Nanobody mutations against a DUF1922 domain-containing protein

Target, a DUF1922 domain-containing protein from Methanomicrobiaceae (possibly a single domain of it): MYRVIRCPGCQTFTYVDPYQHWKLCHICGEVIDASRAPVYLEVLNHRDADDLICRLESFLNDVGREDLDEDEKSKLRSEYTRWVRSRMT

Starting nanobody: QVQLVESGGGLVQAGGSLRLSCAASGYTDSIVIMGWFRQAPGKEREGVAAMAIGTDKTLYADSVKGRFTISRDKGKNTVYLQMDSLKPEDTATYYCAANTLIERNLQETHWGQGTQVTVSS

Predicted complex (target, then binder):
């Protein structure tokens, strides 16, 4: 599972695979410690992560928000899980 | 491909010092992070120190801050870990690691073979 996270320096969305401990932030150049980064969402592959980040950033920009609230995050996680299961059946 | 070769491990008394080296070769132009991990028997592998190759920004595990220093040679793909004030709990196999940039958000981690550091009391 890939973990979608936010850079602690600039808050951009990125992702790590389960074995990455560090990631270079492509926006601000900080070294992200993946072991300390709160998990936004877990996804099956990096293409799902890229697609989800693109849609999420577009939505937040369009509505002038910096983040989802906790209810919205919970719904996003549930919706992704259902979408994955529908493809696998 | 990227190859990583560690050197400099050994046996040292507590309070002593060691300097580890890691030379990267092969396709090194895409390397964006180099750093060090360690693994003691029966424990999970943990990050020790990392350096962003373009900016030289660093990150250290709390357990080694002030005792270990990561550095590199300018113009070379070699990083060093200076380990001072060594403690028996620093005993581990130390692995060099490098992240290569594959896509905008996608990095891949490459691992060295490891070098043993043993700190006796």
């Amino acid at each position: 599972m890939y973990r979608v996270i936010r850079c602690p320096g600039c808050q951009t969305f990125t992702y790590v695979d389960p074995y990455q401990h560090w990631k270079l932030c492509h926006i601000c150049g900080e070294v992200i410690d993946a072991s300390r980064a709160p998990v936004y969402l877990e996804v099956l592959n990096h293409r799902d992560a890229d697609d989800l980040i693109c849609r999420l950033e577009s939505f937040l920009n369009d509505v002038g928000r910096e983040d989802l609230d906790e209810d919205e995050k919970s719904k996003l996680r549930s919706e992704y899980t259902r979408w994955v299961r529908s493809r696998m059946t | 491909q990227v190859q990583l070769v560690e050197s400099g491990g050994g046996l040292v008394q507590a309070g002593g010092s060691l300097r580890l080296s890691c030379a990267a070769s092969g396709y090194t132009d895409s390397i964006v992070i180099m750093g060090w991990f360690r693994q003691a028997p029966g424990k999970e592998r943990e990050g020790v120190a990392a350096m962003a190759i373009g900016t030289d920004k660093t990150l250290y595990a709390d357990s080694v801050k002030g005792r270990f220093t990561i550095s590199r040679d300018k113009g070379k793909n070699t990083v060093y870990l200076q380990m001072d004030s060594l403690k028996p709990e620093d005993t581990a196999t130390y692995y060099c690691a490098a992240n290569t940039l594959i896509e905008r958000n996608l990095q891949e981690t490459h691992w060295g073979q490891g070098t043993q550091v043993t700190v006796s009391s």

The site centred on the target's W22, K23 and L24. Binder residues I33, F37 and A50 surrounded W22, while N99, N105 and Q107 in CDR3 hydrogen-bonded to that strand's backbone. CDR2 lay along target C28 to D33, and CDR3 also reached toward the helical H46 and D50. Numbering is sequential along each chain, not by an antibody scheme. All structures were predicted, and every binding outcome was computed from them rather than measured.

Round 1 made E103K+R104G in CDR3, and the modelled interaction got stronger. E103 had sat near the target's D50, also negative, and R104 had rested against target H26. Neither replacement made a lasting contact, though binder I33 gained packing with target V31, and N105 with H26. Relief of charge repulsion was a plausible cause, but the mutations were not tested separately. This design became the reference, the base for further mutations.

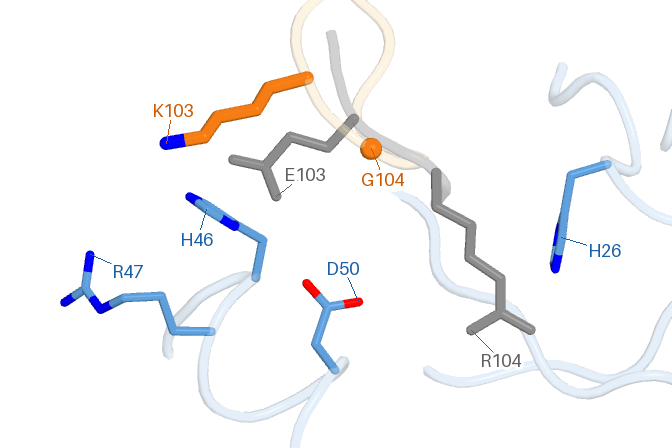
E103K+R104G near target H26, H46 and D50, with old side chains gray, new ones orange and target residues blue. Dashes in these pictures mark polar contacts in a single prediction; a bond that most other predictions lack is treated as absent in the text.

Round 2, N99F+N105F in CDR3, left the modelled interaction far weaker. F99 leaned on target W22 but gave up the hydrogen bond to its backbone. N105 had bonded to target T14 and K23 and touched H26, whereas F105 found no stable partner. A new bond from binder Q107 to the W22 backbone apparently could not make up for this.

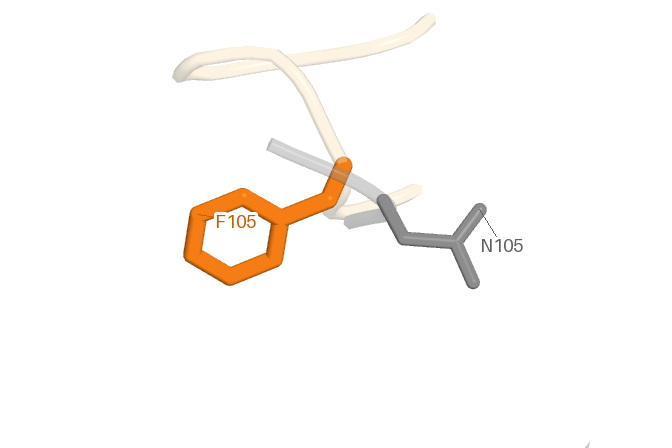
N105F, with the old binder laid onto the new pose.

In round 3, A52M+Q107E weakened the modelled interaction sharply. A52 in CDR2 had grazed target L24, G29 and V31, while Q107 had lain against K23 and L24 and bonded to the L24 backbone. The variant could not be placed reliably, so crowding by the longer methionine was only a guess.

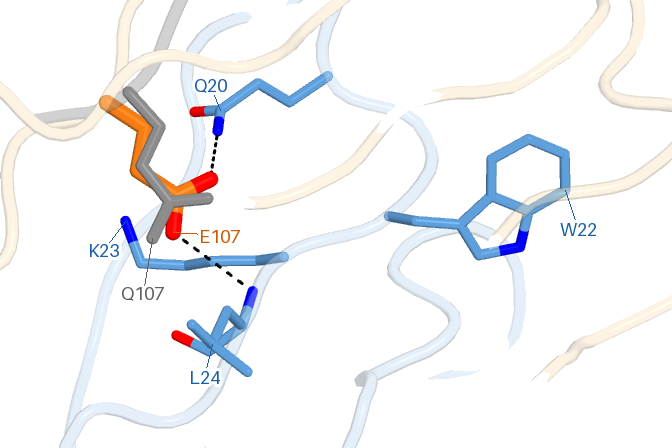
Q107E beside target Q20, W22, K23 and L24.

Round 4 tried K57Y+Q107L, and the modelled interaction became much weaker. In CDR2, tyrosine touched target E30 and V31 but lacked the lysine's salt bridge to E30 and hydrogen bond to the C28 backbone. L107 only brushed the target, without bonding to L24, and binder N99 and N105 lost their bonds to W22 and T14. Nonpolar contact seemed a poor substitute for these polar links.

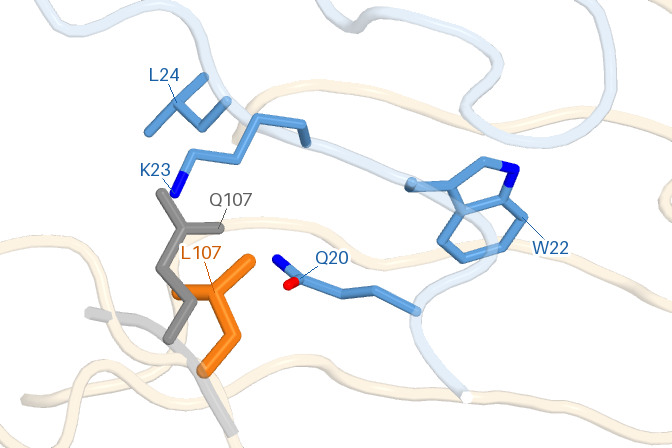
Q107L with target Q20, W22, K23 and L24.

With A52N+N105G in round 5, the modelled interaction was far weaker. N52 reached target L24 and bonded to the G29 backbone, but G105 lost the asparagine's hold on T14, K23 and H26. Binder K57 and Q107 also lost some packing. Glycine may have loosened CDR3, although its effect was not isolated.

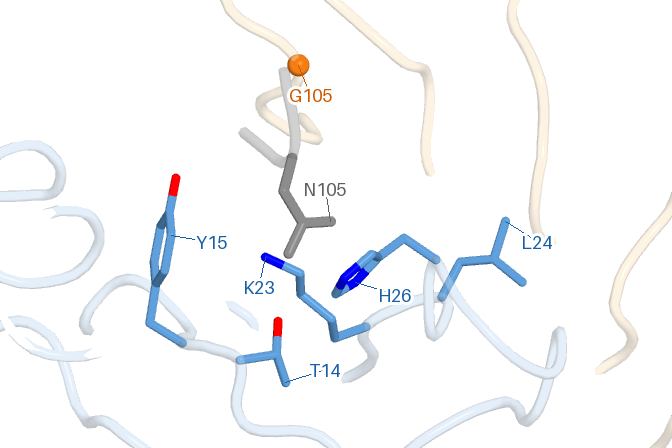
N105G among target T14, Y15, K23 and H26.

Round 6 introduced N105I+L106F and gave a much weaker modelled interaction. I105 skimmed target Y15 and K23 without the former hydrogen bonds. Its CDR3 neighbour L106 had nestled against target Y15 and H46, whereas F106 met D17 instead, a charged and probably less suitable partner for a nonpolar ring.

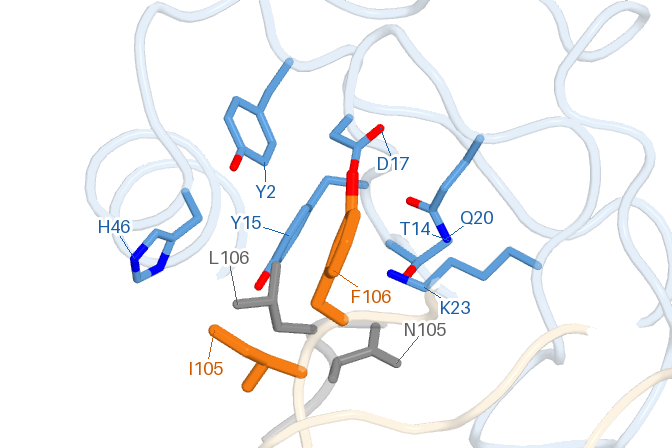
N105I+L106F near target T14, Y15, D17, K23 and H46.

Round 7, I33L+L59M, made the modelled interaction weaker. In CDR1, L33 kept target W22, K23 and V31 but no longer reached L24. In CDR2, M59 added W22 to its contacts with V31 and D33, while nearby K57 lost its bond to target C28 and its packing against E30. Both swaps were hydrophobic for hydrophobic, suggesting that shape mattered here.

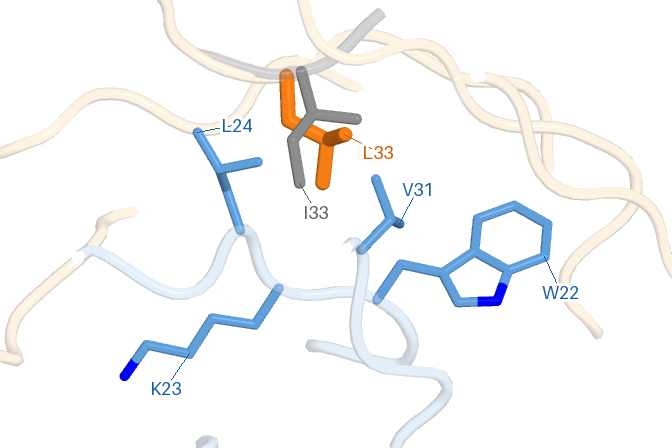
I33L against target W22, K23, L24 and V31.

After N105Y+L106V in round 8, the modelled interaction got weaker. Y105 lost the hydrogen bonds and only grazed target K23. The shorter V106 lost H46 and hardly reached Y15, so both positions appeared less well seated. The round 1 design remained the reference.

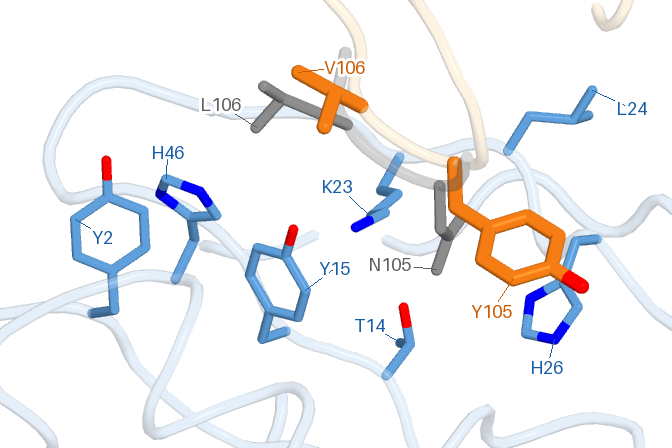
N105Y+L106V with target T14, Y15, K23, H26 and H46.

Round 9 paired G54V+Q107E, and the modelled interaction grew stronger. E107 kept the contact with target K23 and the bond to the L24 backbone, and added a hydrogen bond to Q20. Position 54 in CDR2 had no persistent contact before or after, but its neighbour T55 now bonded to the target's G29 backbone. Binder N105 stopped packing against H26. Either new bond could have helped, and the result cast suspicion on A52M in round 3. Both mutations entered the reference.

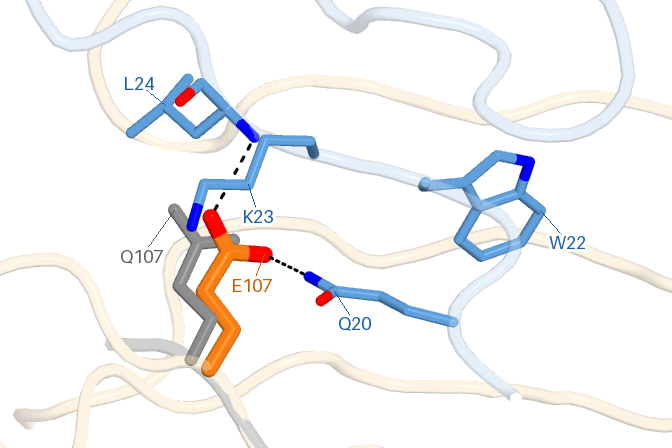
Q107E and target residues Q20, W22, K23 and L24.

In round 10, G35Y+L106F made the modelled interaction far weaker. G35 in CDR1 had sat just within reach of target W22, and L106 against Y15 and H46. No trustworthy arrangement of the complex emerged, so there were no new contacts to interpret. A ring at position 35 may have lacked room.

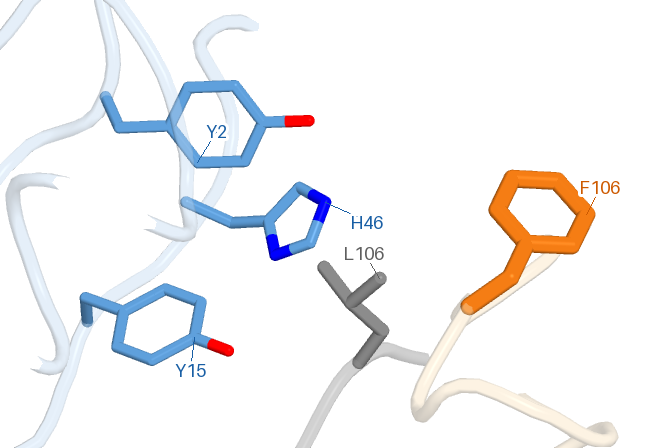
L106F near target Y2, Y15 and H46, with the variant laid onto the earlier design's pose.

Round 11 placed I33F+G35W in CDR1, and the modelled interaction weakened greatly. Both original residues had faced target W22, with I33 also covering K23, L24 and V31. The binding geometry was again uncertain. Two added aromatic side chains might have filled the space that W22 needed.

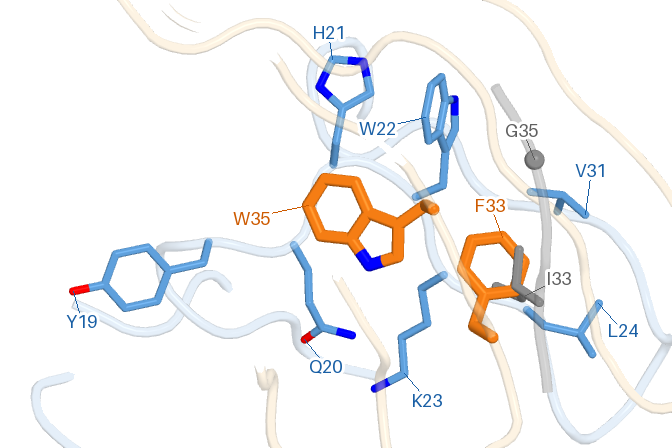
I33F+G35W beside target H21, W22, K23, L24 and V31.

Round 12, L101E+G104K in CDR3, strengthened the modelled interaction. Position 101 had no settled target contact in either form. K104 lay against target H26, which glycine had not, and binder K103 now formed a salt bridge with D50 while touching and hydrogen-bonding to H46. I33 lost its contact with target V31. The pair may have repositioned the loop so that the lysine from round 1 could engage the helix. Both were carried into the reference.

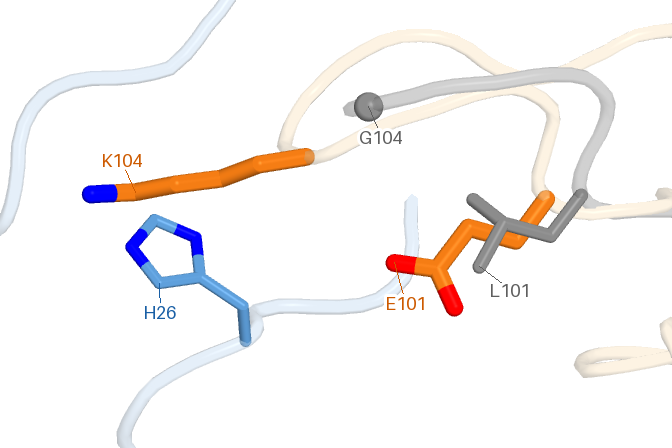
L101E+G104K with target H26.

Round 13 tested K104M+N105L, and the modelled interaction was essentially unchanged. M104 only brushed target Y15 and H26. L105 lost the hydrogen bonds to T14 and H26, but packed against Y15 and H26 and kept its backbone bond to K23. Every earlier replacement at 105 had lost that bond, so backbone placement may have mattered more than the amide, although the accompanying mutations differed. The reference was kept.

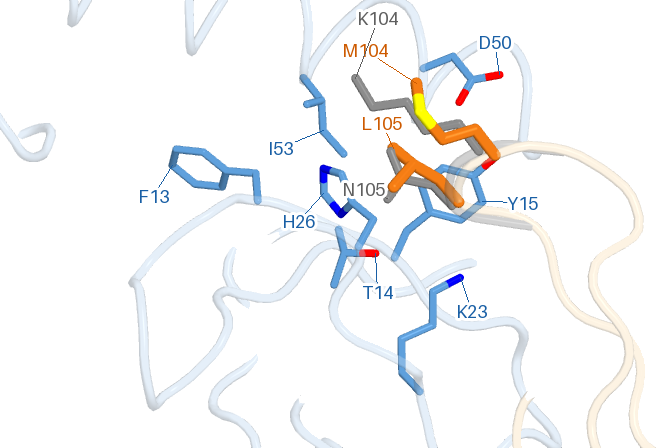
K104M+N105L near target T14, Y15, K23 and H26.

With A50L+T55A in CDR2, round 14 gave a far weaker modelled interaction. L50 still met target W22 and added V31, but A55 lost the threonine's packing and hydrogen bond at G29. Binder K57 also lost its bond to target C28 and its packing against E30. Extra bulk, the missing hydroxyl or both could have unsettled CDR2.

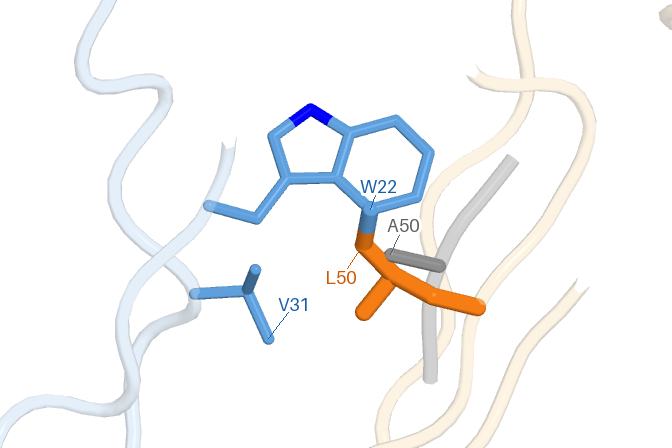
A50L against target W22 and V31.

Round 15 made I33L+G35R, and the modelled interaction came out much weaker. L33 traded target L24 for V31, and R35 pressed against W22. Despite new packing elsewhere, binder F37 lost W22, V32 lost L24, and T55 lost its bond to G29. Arginine may have displaced the tryptophan from its seat, though I33L had also appeared in a weaker pair before.

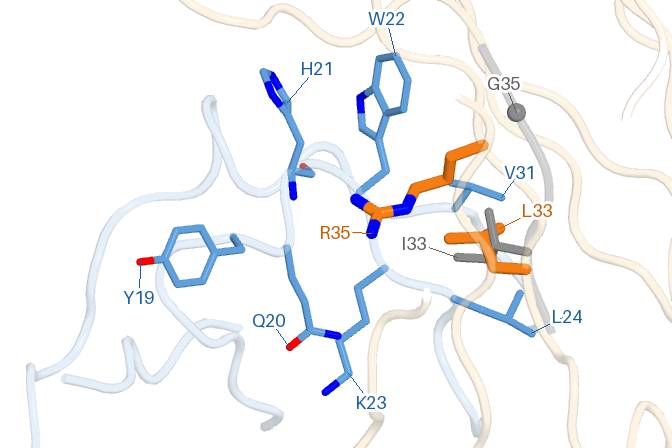
I33L+G35R with target H21, W22, K23, L24 and V31.

In round 16, I33N+E107L weakened the modelled interaction by a wide margin. The mutations removed a hydrophobic side chain from target W22, K23 and L24, and a polar one that had bonded to Q20 and L24. That reversal of chemistry was a likely cause, but the predicted placement was too uncertain to show it.

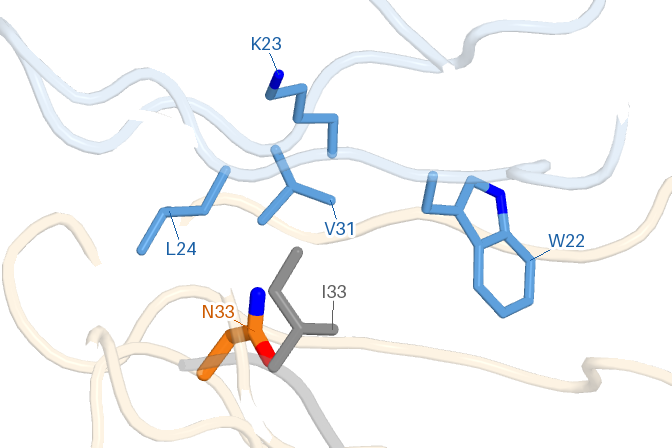
I33N beside target W22, K23, L24 and V31.

The best design was the round 12 reference, carrying G54V+L101E+E103K+R104K+Q107E. Its modelled interaction was far stronger than that of the starting nanobody, and its interface was predicted with confidence.

Final nanobody: QVQLVESGGGLVQAGGSLRLSCAASGYTDSIVIMGWFRQAPGKEREGVAAMAIVTDKTLYADSVKGRFTISRDKGKNTVYLQMDSLKPEDTATYYCAANTEIKKNLEETHWGQGTQVTVSS

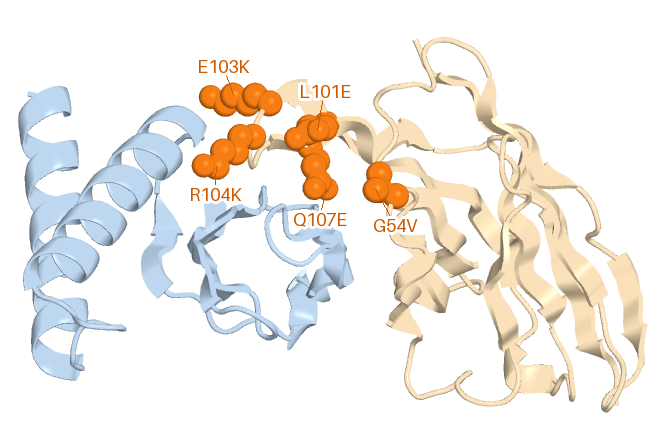
The whole final complex, with the target pale blue, the binder pale orange and side chains that differ from the start as orange spheres.

For this target, the predictions favored a snug seat for W22, built from binder I33, F37 and the small A50 and G35. Around it they favored polar links from binder to target: T55 to G29, K57 to C28 and E30, D62 to R36, N99 to the W22 backbone, and E107 to Q20 and L24. In CDR3 they also favored K103 facing target D50, K104 against H26, L106 against Y15 and H46, and a residue at 105 that kept the backbone bond to K23, as asparagine and leucine did. They argued against bulk at binder positions 35, 50 and 52, reshaping I33, an acid opposite target D50, and trading the polar links at 57, 99 or 107 for nonpolar contact. Because all mutations came in pairs, these preferences at single positions remained inferences.